# A nanobody against a GyrI-like protein

The target was a GyrI-like domain-containing protein from an unclassified Rhodoblastus, possibly one domain of a longer chain. Its binding site spanned several strands and adjoining loops, where hydrophobic side chains lay among charged ones.

Target sequence: MLEAMEIVDMADFDVALIPVEVEAARIRDVMGSTLAELRAAVAAQGIAADGPWLTHHWRQPGEKFLFDLCLPTPRPVAATGRIRPGVISAARIARCHYVGDYSGLPGAWTAFSSWVAAQGVKTRADFWEIYLCGPASGLPPQEWRTELVKPLD

Starting nanobody: QVQLVESGGGLVQAGGSLRLSCAASGLTFSNYAMGWFRQAPGKEREFVAAIRWSGSTYYADSVKGRFTISRDNSKNTQYLQMNSLKPEDTAVYYCAALSPIVILSPSGVDYWGQGTQVTVSS

Predicted structure:
Amino acid sequence: MLEAMEIVDMADFDVALIPVEVEAARIRDVMGSTLAELRAAVAAQGIAADGPWLTHHWRQPGEKFLFDLCLPTPRPVAATGRIRPGVISAARIARCHYVGDYSGLPGAWTAFSSWVAAQGVKTRADFWEIYLCGPASGLPPQEWRTELVKPLD
Amino acid sequence: QVQLVESGGGLVQAGGSLRLSCAASGLTFSNYAMGWFRQAPGKEREFVAAIRWSGSTYYADSVKGRFTISRDNSKNTQYLQMNSLKPEDTAVYYCAALSPIVILSPSGVDYWGQGTQVTVSS
Repeated sequence: MLEAMEIVDMADFDVALIPVEVEAARIRDVMGSTLAELRAAVAAQGIAADGPWLTHHWRQPGEKFLFDLCLPTPRPVAATGRIRPGVISAARIARCHYVGDYSGLPGAWTAFSSWVAAQGVKTRADFWEIYLCGPASGLPPQEWRTELVKPLD
Repeated sequence: QVQLVESGGGLVQAGGSLRLSCAASGLTFSNYAMGWFRQAPGKEREFVAAIRWSGSTYYADSVKGRFTISRDNSKNTQYLQMNSLKPEDTAVYYCAALSPIVILSPSGVDYWGQGTQVTVSS
């Protein structure tokens, strides 16, 4: 279920990230351990996370997903291993909330993209998913909340 | 249910100071940037300041150097210290819970407080 579809202005923020390339069928297998690695690396630098984790997708997925798994930080992290500093740049964005389990995300993106197209705006190729409430919440999957973000030109 | 409760507004002379507080409940405070917006009579609600969980801050140009936003995560409370107040600062000040993305537009705010009046006399 989609909620709160809006076009708004977003400020920039720093992230720590790990680039991920994974087959669509395997994405669930790698996400938990990759996030744990990222959180541990950021904490080891004495940096507190600055919000929920997110994925930054550079293009629509094909047979493989190519994205950065990101954790917001108050300042740039030092690069170590596969951890890199990054910036989510300030932008005008379209955003909404998807409420439901992750199997509904493709349909949610279809509906959200149709709404964005109807606004008559030009969009960038990249997009974000922000995991506001998920498995770690203890709530049932139908109550999970993911923010969908599509940047505009 | 989310509640944001403001306090600390009032009447003050130009050049004076006020400290606003906003206590939050019913949300995971660590997932939200917190902020303040204000609305003067006959004007649109506008961004004033925001602060992320870690303490990173954002300010409108009109208040930079005069206002300081802070948060006490152990109390789920944010504060706005307003110094060197001007008559132009007269407005209703609203506490806001933003997503982890700092939203600068009022239409993108997830939760609002009731508002607290600040009046700066000449």

All structures and binding outcomes described here were computed, not measured. Residues are numbered sequentially along each chain, without an antibody numbering scheme.

## CDR3 and the target's strands

The first candidate, G108D, sharply decreased predicted affinity relative to the starting design. The binder's G108 had only grazed target V8 and R95, and the variant had no reliable pose. There may have been little room for a side chain, or the loop may have needed glycine's flexibility.

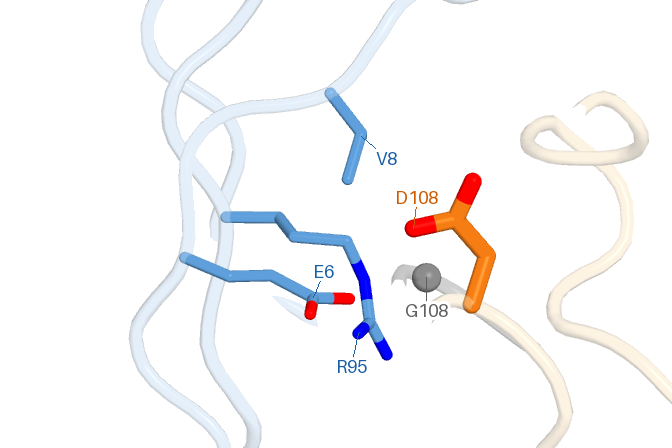
G108D near target E6, V8 and R95, with the old side chain in gray, the new one in orange and target residues in blue. The close-ups each come from a single predicted structure, whose polar contacts are dashed; only those that persist from model to model count as bonds in the text.

With I101E, predicted affinity fell steeply. The isoleucine had packed against target M10 and I130, and no dependable complex emerged with glutamate. Burying a charge against these hydrophobic residues was probably costly.

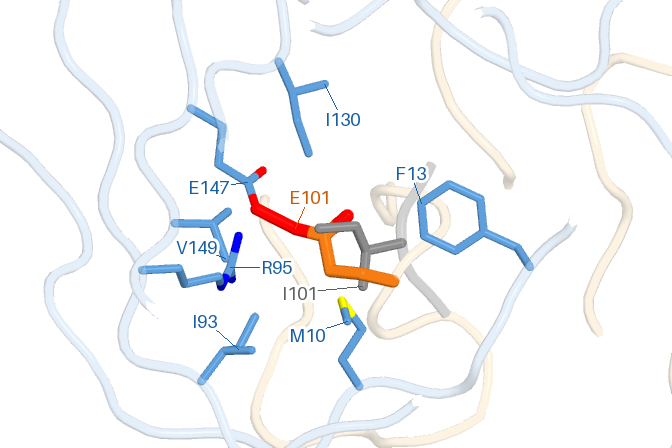
I101E among target residues including M10, F13 and I130.

D110N was disfavored by the calculation. The aspartate had formed a salt bridge with target R95, which neutral asparagine cannot reproduce. That loss may have contributed, although the variant's pose was too uncertain to tell.

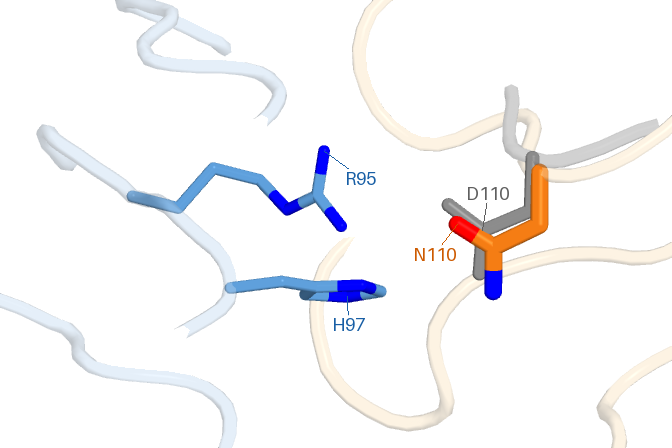
D110N laid onto the earlier pose, beside target R95 and H97.

G108Q lowered predicted affinity greatly. Glycine's marginal contact with target V8 and R95 again gave way to an uncertain pose. Since glutamine is neutral, charge alone seemed unlikely to explain this position's sensitivity.

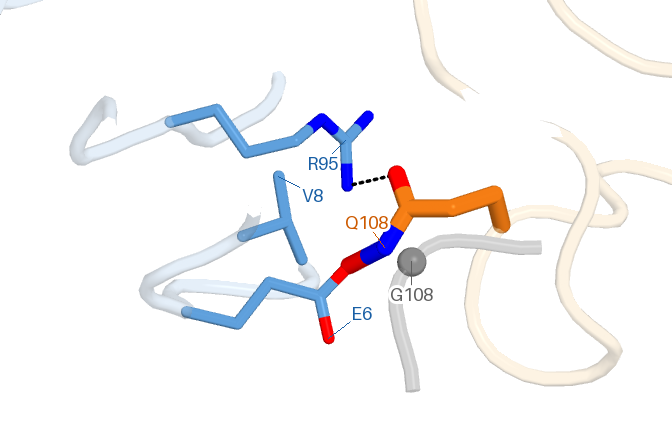
G108Q near target E6, V8 and R95.

## CDR2 and CDR3 across the site

The pair R52E and I101L was strongly disfavored by the calculation. The binder's R52 had packed on target F13 and engaged target D50 through packing, a salt bridge and a hydrogen bond to its backbone. Glutamate could have repelled D50, while leucine could have fitted target M10 and I130 less well than isoleucine. No reliable pose was obtained, and the two effects could not be separated.

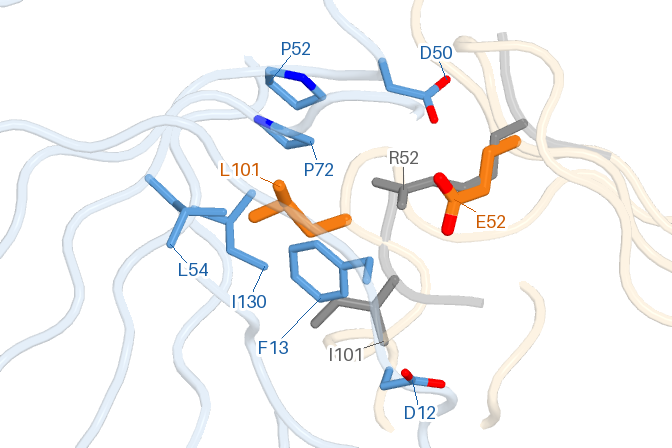
R52E and I101L laid onto the earlier pose, with target F13, D50 and I130.

Predicted affinity dropped sharply with S56W. This CDR2 serine had only brushed target D50 and P74, and the variant could not be placed with confidence. The bulky indole may have crowded that edge of the site.

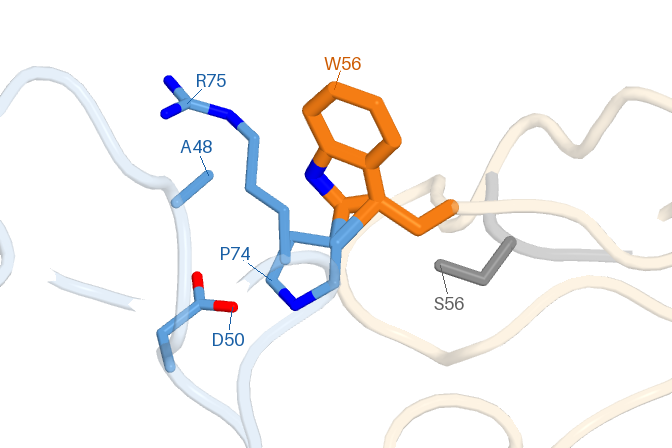
S56W near target A48, D50, P74 and R75.

G108S decreased predicted affinity, though less than the earlier substitutions there. Even serine left the pose uncertain where glycine had lightly touched target V8 and R95. Together, these results suggested a tight space or a backbone shape best suited to glycine.

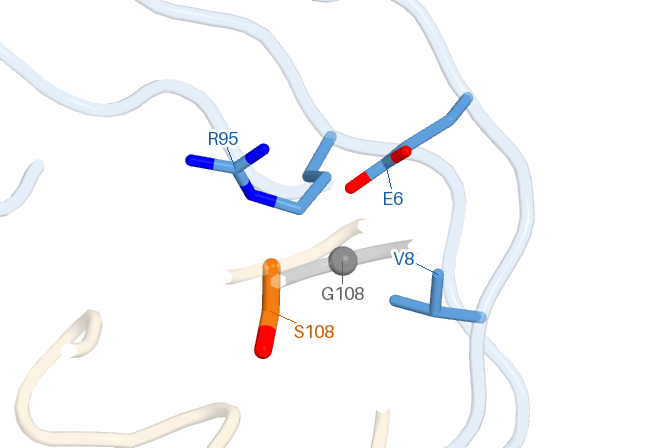
G108S near target E6, V8 and R95.

The calculation strongly disfavored P100F. Proline had rested against target P52 and L132, and phenylalanine yielded no trustworthy pose. The substitution added bulk and released a backbone constraint, either of which could have disturbed CDR3.

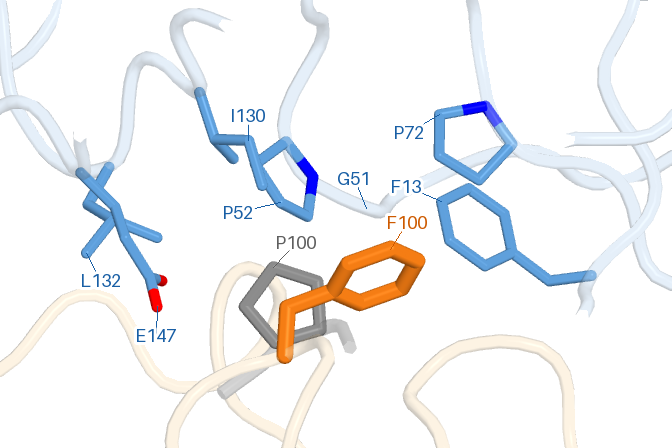
P100F among target residues including P52, I130 and L132.

With V102I, predicted affinity fell. Valine had packed on target A11 and shared a backbone hydrogen bond with it, whereas the variant's placement was unresolved. One extra carbon may have been enough to upset this close pairing.

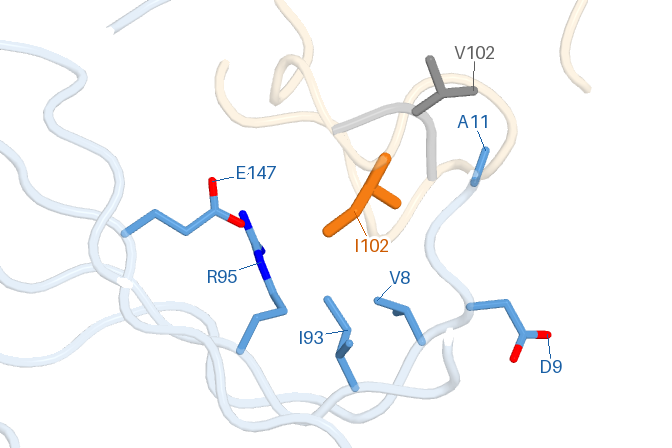
V102I near target V8, D9 and A11.

## CDR1 and the margins of the site

S30R and S54W together increased predicted affinity greatly. In CDR1, S30 had scarcely reached target G51, but R30 packed on target D50 and formed a salt bridge with it. In CDR2, S54 had hydrogen-bonded to D50 and packed against it and target P74. W54 instead lay across target P72, T73 and P74, a proline-rich surface well suited to an aromatic ring.

The pose also shifted. The binder's N31 and Y32 gained packing on target L132, and its W53 on target P52, while its R52 lost its packing on target F13 and D50 and its hydrogen bond to the D50 backbone. Neither substitution could be credited alone, and both were carried forward in the new running best.

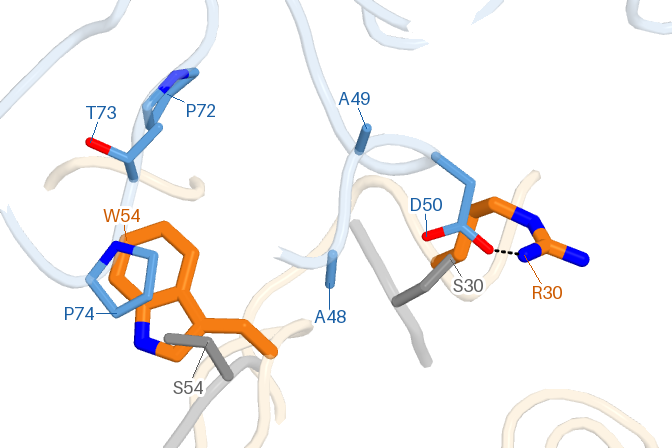
S30R and S54W with target D50, P72, T73 and P74.

Combining T28I with D110L left predicted affinity about the same. T28 had skimmed target L132, C133 and S137, and I28 packed on S137. L110 kept aspartate's packing on target H97 but lost the hydrogen bond to it and the salt bridge to target R95. It also removed a negative charge from near target E147. Elsewhere, the binder's S107 gained hydrogen bonds to target E6 and R95, while its N31 lost packing on L132.

Gains and losses may have cancelled, so the salt bridge did not appear indispensable in this setting. Neither substitution was kept.

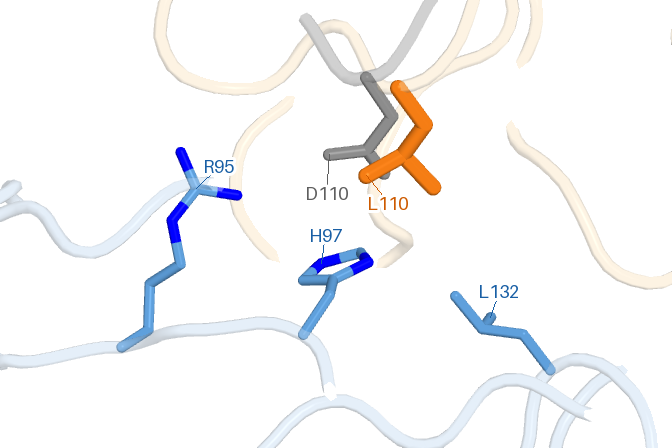
D110L near target R95, H97 and L132.

## CDR3 along the target's N-terminal strand and central sheet

Predicted affinity rose with P106S, which joined the running best. Neither proline nor serine touched the target consistently, so the contacts did not explain the gain. A less constrained backbone may have helped the loop settle.

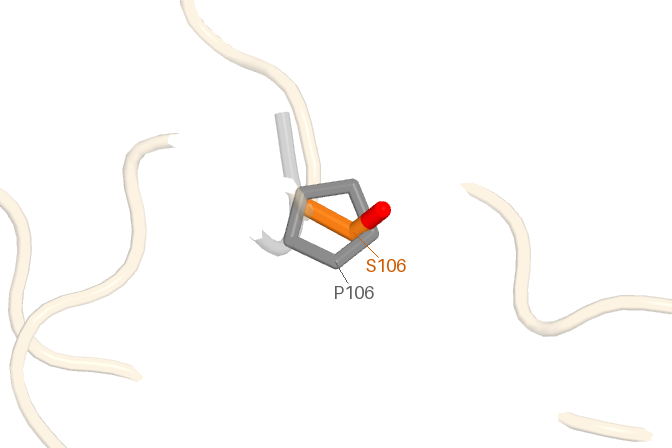
P106S, with no target residue close enough to be drawn.

I103K was favored by the calculation and was also carried forward. Like isoleucine in the running best, lysine made a backbone hydrogen bond with target D9 and packed on target D9 and A11. Its positive charge may have suited the acidic D9, but no salt bridge appeared, leaving the cause uncertain. The only other change placed the binder's D110 near the like-charged target E6.

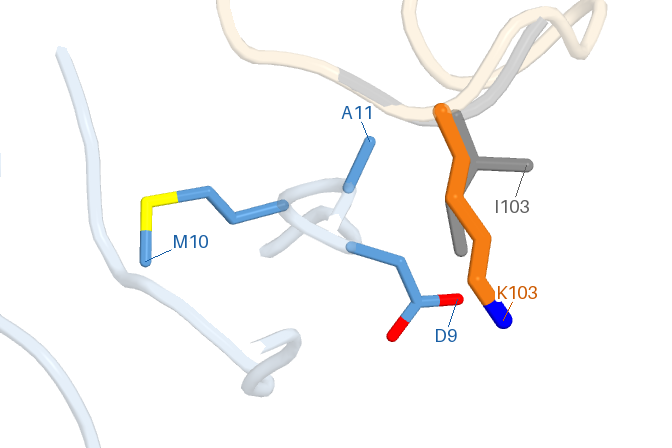
I103K beside target D9, M10 and A11.

S99G caused a large fall in predicted affinity. The serine had hydrogen-bonded to target E147, and glycine, with no hydroxyl to offer, gave no reliable pose.

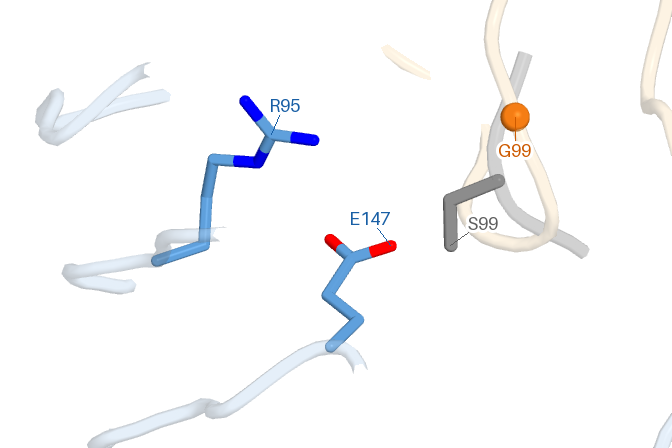
S99G near target R95 and E147.

S99I likewise decreased predicted affinity sharply and left the pose unresolved. Isoleucine could not replace the hydrogen bond to target E147 either. Because both a smaller and a larger residue fared poorly, the hydroxyl itself probably mattered.

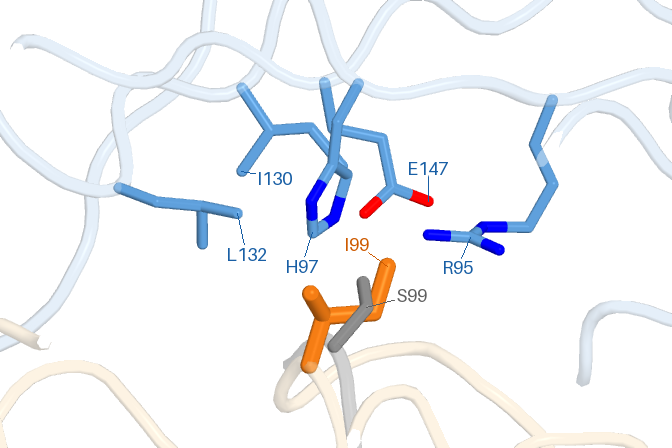
S99I among target residues including R95, I130 and E147.

The calculation heavily disfavored K103Y. Tyrosine still packed on target A11 but lost lysine's packing and backbone hydrogen bond with target D9. The binder's I101 also lost its backbone hydrogen bond with A11, although its D110 gained a hydrogen bond to target H97 and no longer lay close to target E6. The ring may have disrupted a backbone pairing that both isoleucine and lysine allowed.

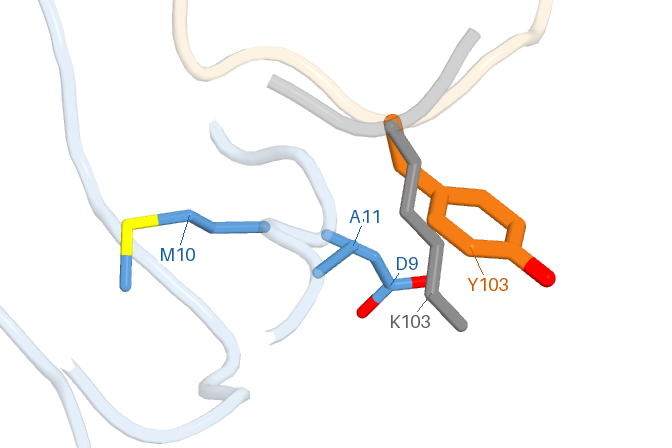
K103Y beside target D9, M10 and A11.

With S107F, predicted affinity was essentially unchanged, and the substitution was not kept. Serine had grazed target E6 and V8, and phenylalanine merely grazed V8, so the ring found little surface to cover. The binder's G108 gained a backbone hydrogen bond to target R95 and its D110 no longer lay close to E6, with no evident net benefit.

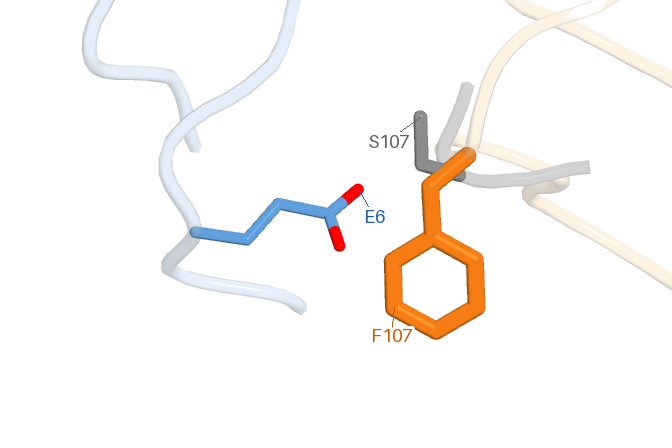
S107F near target E6.

## The resulting interface

The best design overall carried S30R, S54W, I103K and P106S. Its predicted affinity was far higher than that of the starting nanobody, and its interface was modelled with confidence.

Final sequence: QVQLVESGGGLVQAGGSLRLSCAASGLTFRNYAMGWFRQAPGKEREFVAAIRWWGSTYYADSVKGRFTISRDNSKNTQYLQMNSLKPEDTAVYYCAALSPIVKLSSSGVDYWGQGTQVTVSS

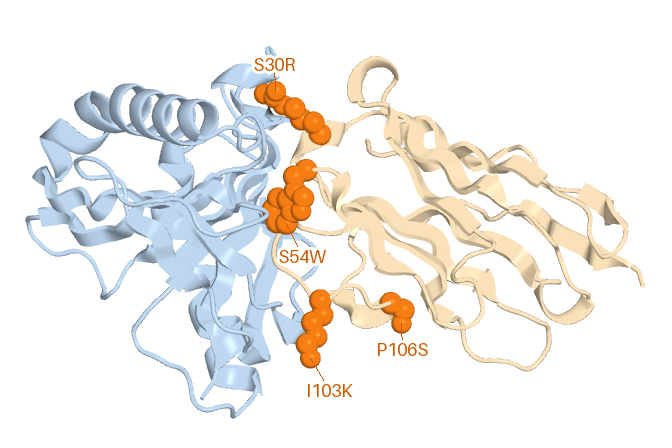
The final complex, with the target in pale blue, the binder in pale orange and the side chains that differ from the start as orange spheres.

## What the target asks of a binder

Along the target's loops, the predictions favored R30 and W54 as a pair, with a positive charge at target D50 and an aromatic ring across target P72 to P74. The binder's W53 covered target A48, A49, G51 and P52, while its N31 and Y32 engaged target L132.

On the strands, they favored a precisely fitted CDR3. A small hydrogen-bond donor at position 99 suited target E147, compact P100 lay on target P52, I130 and L132, and hydrophobic I101 met target M10, F13 and I130. The backbone of I101 and K103 paired with target A11 and D9. Lysine was preferred at 103 and serine at 106, for reasons the contacts did not settle. D110 bridged to target R95, though leucine was tolerated there alongside T28I.

The predictions argued against replacing binder G108, placing a negative charge at 101, removing the hydroxyl at 99, or using isoleucine at 102 or asparagine at 110. They also disfavored the aromatic residues tried at 56, 100 and 103, so added bulk was no general route to higher predicted affinity.